The target is the SWIB/MDM2 domain of human SWI/SNF-related matrix-associated actin-dependent regulator of chromatin subfamily D member 1.

Target sequence: YQPPQFKLDPRLARLLGIHTQTRPVIIQALWQYIKTHKLQDPHEREFVICDKYLQQIFESQRMKFSEIPQRLHALLMP

Starting nanobody, numbered sequentially: EVQLVESGGGVVQPGRSLRLSCAASGFSIKWYIMHWVRQAPGKGLEWIGNIDFFGDTEYNPSLKSLVTISRDDSTNTLYLQMNSLRAEDTAIYYCARGSSSYLGRIRGFGYWGKGTLVTVSS

Co-folded model of the target and the binder:
Amino acid sequence: YQPPQFKLDPRLARLLGIHTQTRPVIIQALWQYIKTHKLQDPHEREFVICDKYLQQIFESQRMKFSEIPQRLHALLMP
Amino acid sequence: EVQLVESGGGVVQPGRSLRLSCAASGFSIKWYIMHWVRQAPGKGLEWIGNIDFFGDTEYNPSLKSLVTISRDDSTNTLYLQMNSLRAEDTAIYYCARGSSSYLGRIRGFGYWGKGTLVTVSS
């Protein structure tokens, strides 16, 4: 069994350096981006404070980590 | 449906260690901040600590040296390791899925387990 691969929205693909990959790999890359750029709210740690790139991609100034699977789904194409 | 089931409680002697488990179903724990909370007999809820999306932990300062929270995303299971147990640690221990990492915000957690009883007694 091979897990399904997805093509990323061009803006997200450019940001993460990934064009087609499995969902776990895409998620790990996004987690690494958020951690590397210190985008987690230090006081309300369940939130991502979107930088200018994530704001354009996800159309939000902030989002919960728990909302990312749904939001990411709209940015992935089988 | 979201479910949290704690296990590993029981009677343990003072000074011993105990590891509690929380099996989650209906969601993946890696997307949430997961918490441990306890309630001693006749007392209010006391927040123990949490573990976030990156595996970083935050603890109640009064318990920090006695507890360790970990998780296994592949089995969707949260753990609480407790060391040097004392009679005051006798309580029902709950795991919870919450949206806040702030100490003392436990009343805002949306999903709770039914708890597992730990009794520390000689």

All structures and binding effects described here are computed predictions, not measurements.

## Mutant 1: I33W, D56Y, S99H

These mutations alter one residue in each CDR of the starting binder, which has no reliable pose. The predicted effect is that binding stays equally poor. The mutant also lacks a pose, so the start remains the incumbent.

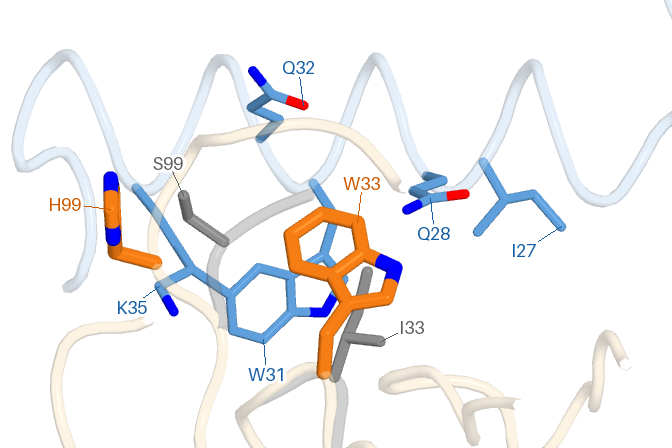
I33W and S99H near target I27, W31 and K35, with old side chains gray, new ones orange and target residues blue. These views use one predicted model apiece and draw its polar contacts as dashes; only those that persist from model to model count as bonds in the text.

## Mutant 2: W31H, Y32Q, D52F, E58D

Two CDR1 aromatics become more polar, while CDR2 loses one acid and shortens another. With these installed, the binder is predicted to be just as poor. No dependable interface emerges, and the mutations are dropped.

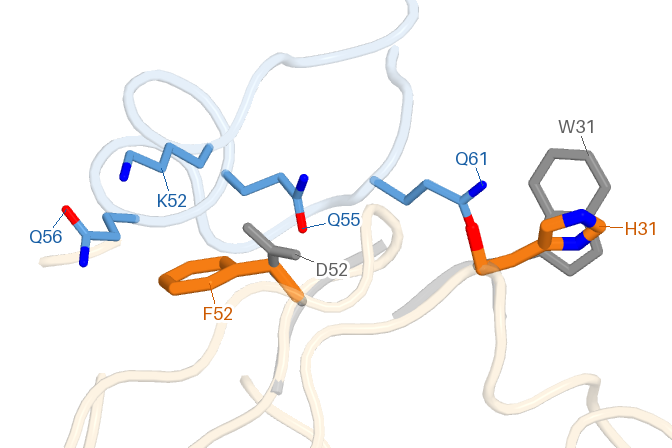
W31H and D52F, overlaid near target K52, Q55, Q56 and Q61.

## Mutant 3: I33M

A branched CDR1 isoleucine becomes a flexible methionine. In summary, the prediction is a neutral change. The binder still cannot be placed with confidence, and the start stays.

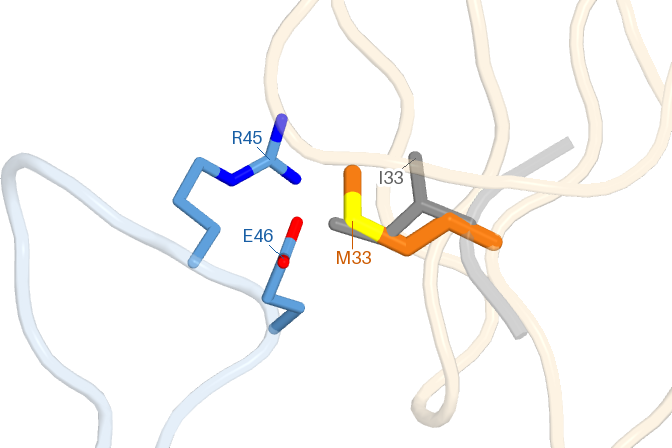
I33M beside target R45 and E46.

## Mutant 4: W31F

The binder's CDR1 tryptophan, with no assignable contacts, becomes phenylalanine. Introducing W31F is expected to raise binding, making this the incumbent. A pose now emerges, with F31 against target I27, W31 and P69. The smaller ring probably fits this hydrophobic patch better than the bulky indole.

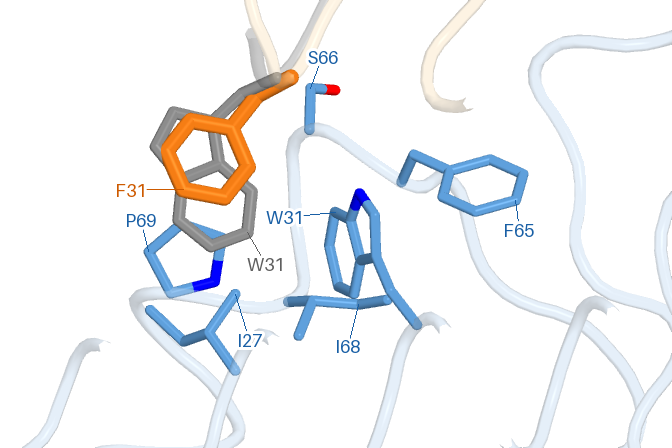
Binder W31F among target I27, W31, F65 and P69.

## Mutant 5: I33K, N50W, F53Q

Binder I33 rests on target R45 and E46; in CDR2, N50 grazes target R45 and F53 lies against target E46 and F65. Introduced into the incumbent, the mutations produce a large predicted loss. The pose is no longer reliable. Lysine near an arginine, added bulk and a lost aromatic contact could each contribute.

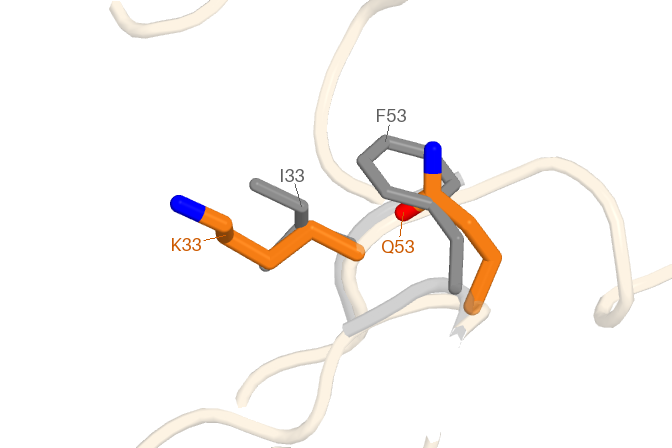
F53Q and I33K, with the old binder overlaid on the new pose.

## Mutant 6: K30Q, F31W, E58D

Binder K30 brushes target W31, F31 occupies the hydrophobic patch, and E58 in CDR2 forms a salt bridge with target R45. The predicted effect of replacing them is weaker binding. The pose becomes uncertain. Restored tryptophan is the main suspect, given mutant 4, though the shorter acid may also reach target R45 less well.

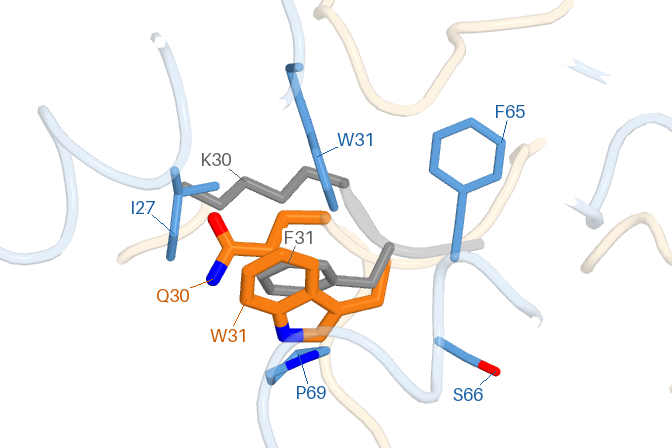
F31W and K30Q near target I27, W31 and P69.

## Mutant 7: I29L, F53P, F109L

Binder F53 contacts target E46 and F65, whereas I29 in CDR1 and F109 in CDR3 make no lasting contact. With these mutations installed, the binder is predicted to be far superior and becomes the incumbent.

P53 lies against target W31 and F65, and its backbone hydrogen-bonds to that tryptophan. Binder F31 gains a backbone-to-backbone hydrogen bond with target S66, and the backbone of binder D56 bonds to target R45. Proline may stiffen CDR2 in a shape that seats better. L29 and L109 stay off the interface, but indirect contributions cannot be excluded.

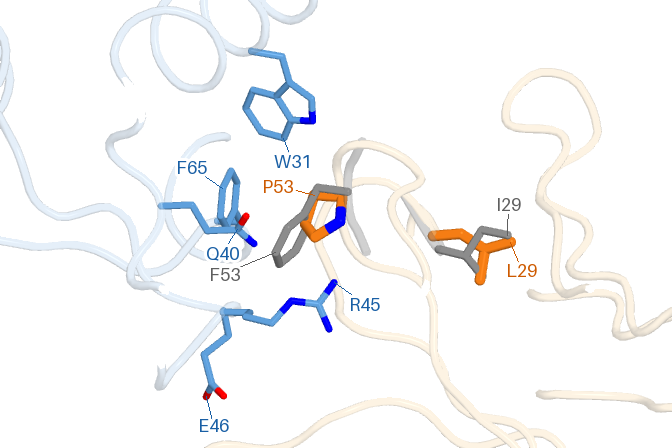
F53P and I29L with target W31, R45, E46 and F65.

## Mutant 8: R105N

This removes a CDR3 charge that has no stable target partner. The computed verdict is a neutral change, and the incumbent stays. N105 makes no steady contact either. Binder S101 gains hydrogen bonds to target E46 and the H43 backbone, perhaps offset by binder D56 losing its salt bridge to target K35.

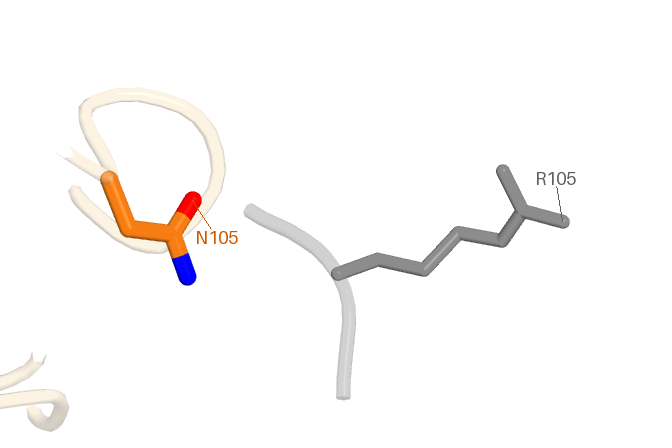
R105N, with the old binder superimposed on the new pose.

## Mutant 9: L103P, R105S, G108A

None of these CDR3 residues consistently touches the target. Introducing the mutations is expected to lower binding. Their effect appears indirect, since the replacements also lack contacts. Binder S100 picks up target E44 and E46, and F31 reaches target F65. However, binder N50 loses its hydrogen bond to target R45 and D56 its bridge to target K35, which may outweigh those gains.

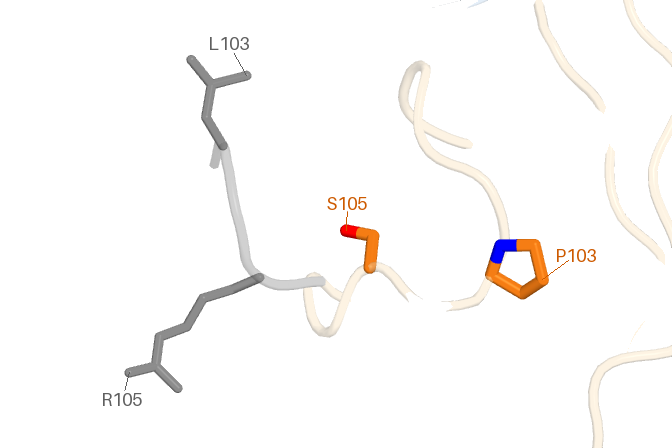
L103P and R105S in an overlay of the old and new binders.

## Mutant 10: Y32S, D52T, S99H

Binder Y32 leans on target S66, and S99 skims target E46. Binder D52 hydrogen-bonds to target Q40 and lies against target R45 in a salt bridge. In the incumbent, these mutations produce a large modelled loss. No credible pose remains, plausibly because threonine cannot replace the charge and serine cannot replace the ring.

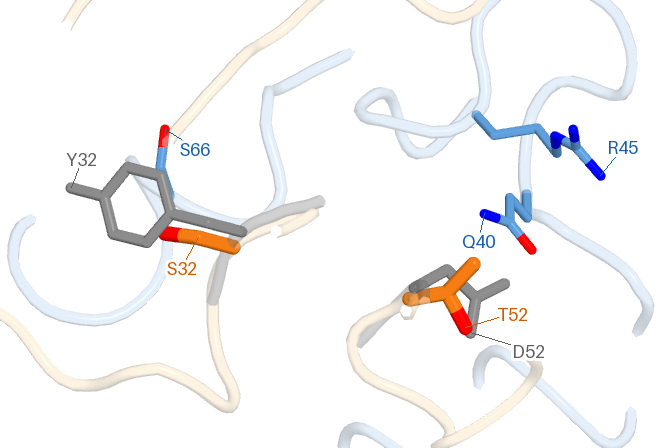
D52T and Y32S beside target Q40, R45 and S66.

## Mutant 11: D52N

The CDR2 aspartate that engages target Q40 and R45 becomes its neutral amide. The expected effect is much weaker binding. The binder loses its defined pose. Because asparagine keeps a similar size and can still hydrogen-bond, this single mutation points to the negative charge as the feature that matters.

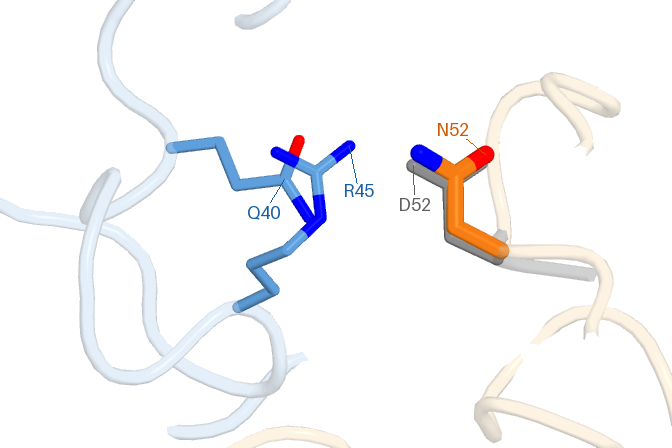
D52N beside target Q40 and R45.

## Mutant 12: L29I, K30I, F31W, P53F

Binder L29 has no steady contact, and K30 grazes target I27 and W31. F31 holds the hydrophobic patch and target S66, while P53 meets target W31 and F65. With all four replaced, the binder is predicted to be far inferior. It has no reliable pose, probably because the starting residues return at 31 and 53; K30I cannot be judged separately.

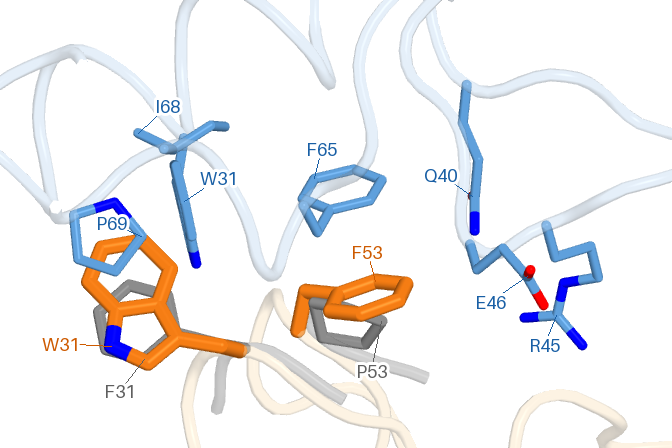
F31W and P53F near target W31, R45, F65 and P69.

## Mutant 13: L29I, F31W, P53F, E58D

The same three reversions now accompany a shortening of binder E58, a salt-bridge partner of target R45. The prediction amounts to a large setback. The pose again dissolves, suggesting that the shared reversions are responsible and leaving the cost of E58D unknown.

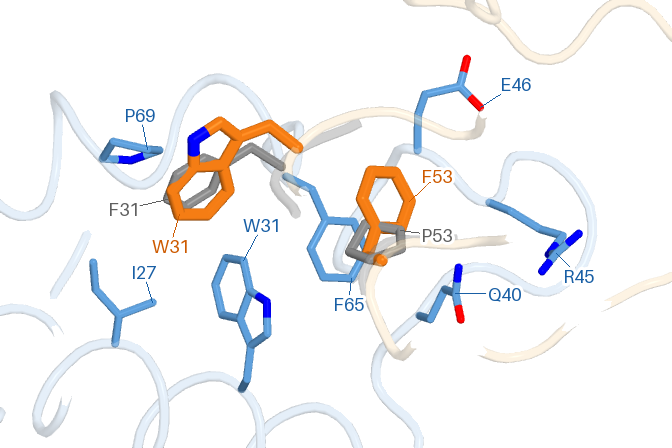
F31W and P53F with target I27, W31, R45 and F65.

## Mutant 14: D52L, F54S, E58Y

Binder D52 and E58 both pair with target R45, while F54 nestles among target W31, I34, K35, Q40 and F65. Introducing these CDR2 mutations is expected to lower binding sharply. No trustworthy pose survives. Removing both acids and a broadly packed ring likely strips away electrostatic and hydrophobic support together.

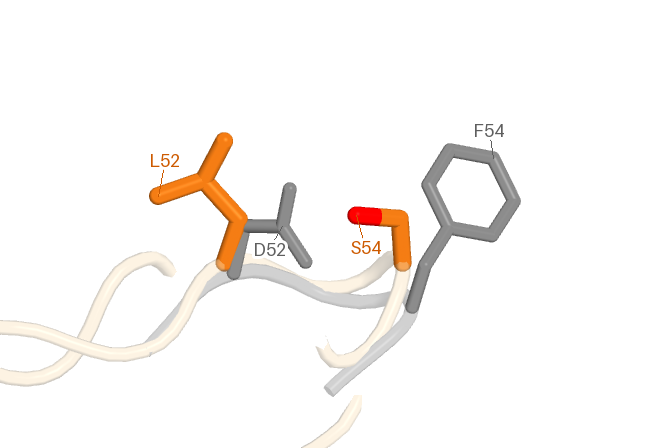
F54S and D52L, with the old binder laid over the new pose.

## Mutant 15: K30Q, F31Y, L109F

Binder K30 skims the hydrophobic patch, F31 sits in it, and L109 has no stable contact. Placed in the incumbent, the mutations produce no net predicted change and are not kept. Y31 contacts target W31, S66 and P69 and retains the backbone bond, but loses target I27; binder P53 disengages from target W31. Position 31 apparently accepts either six-membered ring, and L109 seems dispensable here.

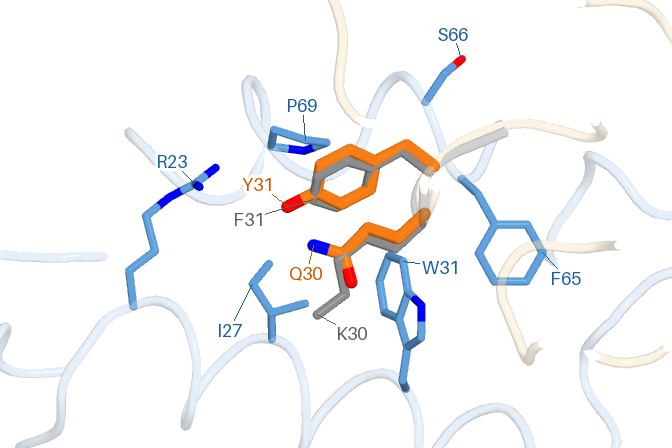
F31Y and K30Q near target I27, W31, S66 and P69.

## Mutant 16: K30L, Y102D, L103P, R105N

Binder K30 only brushes target I27 and W31, and the three CDR3 residues lack lasting contacts. The predicted effect is stronger binding, so this becomes the incumbent.

L30 now packs against target W31, a plausible benefit of a nonpolar side chain beside an indole. The new CDR3 residues stay off the target, but binder S101 gains hydrogen bonds to target E46, while P53 loses its backbone bond to target W31. R105N alone gives similar S101 bonds without a predicted gain, so K30L is an attractive explanation, though no mutant isolates it.

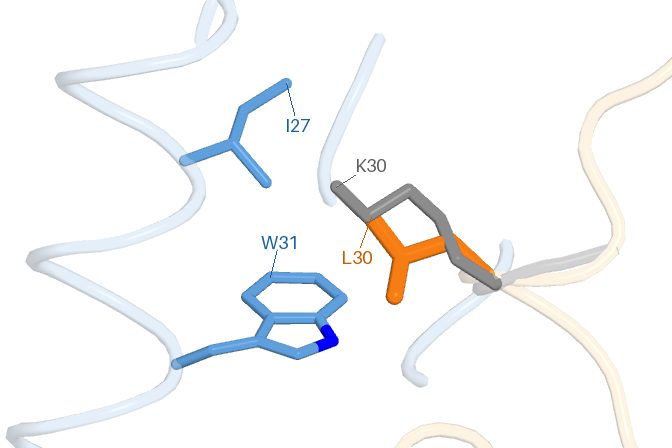
K30L beside target I27 and W31.

## Mutant 17: L30V, I33H, S100R

Binder L30 rests on target W31, I33 lies against target R45 and E46, and S100 lightly touches that glutamate. With the mutations installed, the binder is predicted to be far inferior. Its placement becomes uncertain. Valine may fall short of the tryptophan, while histidine and arginine may crowd the target loop.

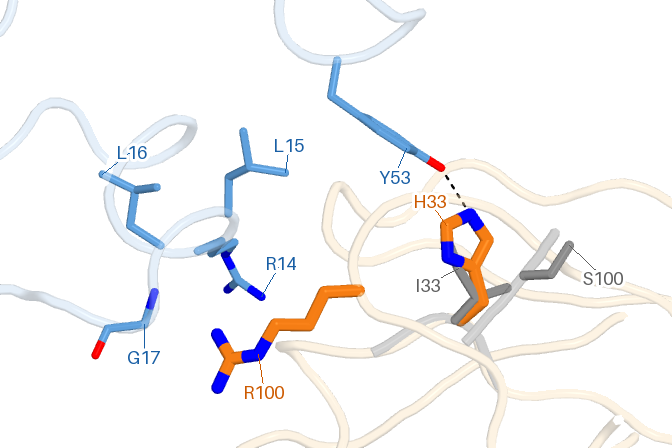
I33H and S100R, overlaid near target R14, L15, L16 and Y53.

## The final design and what the target favors

Mutant 16 is the best overall, predicted to bind far better than the start, with moderate confidence in its interface. It carries I29L, K30L, W31F, F53P, Y102D, L103P, R105N and F109L.

Final sequence: EVQLVESGGGVVQPGRSLRLSCAASGFSLLFYIMHWVRQAPGKGLEWIGNIDPFGDTEYNPSLKSLVTISRDDSTNTLYLQMNSLRAEDTAIYYCARGSSSDPGNIRGLGYWGKGTLVTVSS

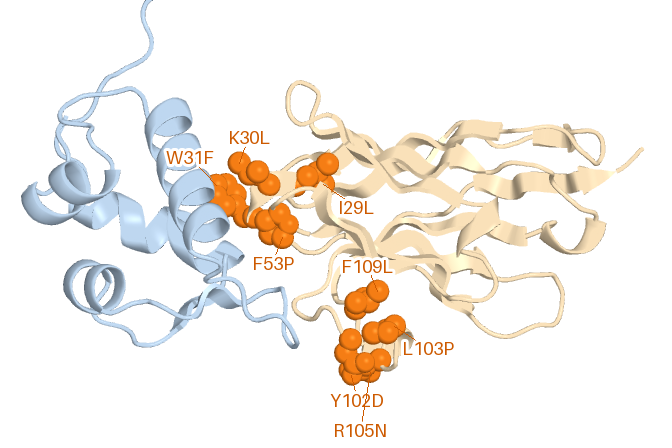
The final complex, with the target pale blue, the binder pale orange and side chains that differ from the start as orange spheres.

The predictions favor hydrophobic packing on the target helices around W31, F65 and P69. On the binder, that means phenylalanine or tyrosine at 31 and, on evidence from combined mutations, leucine at 30, tyrosine at 32, proline at 53 and phenylalanine at 54.

They also favor acids facing target R45. Binder D52 has the clearest support, with E58 adding a salt bridge and N50 a hydrogen bond. Nearby, binder D56 pairs with target K35, while nonpolar I33 and polar S101 engage target R45 and E46.

The predictions argue against tryptophan at binder position 31 and a neutral residue at 52, and less directly against lysine or histidine at 33. Binder residues outside the interface also deserve care, since CDR3 mutations can shift the modelled contacts of CDR2.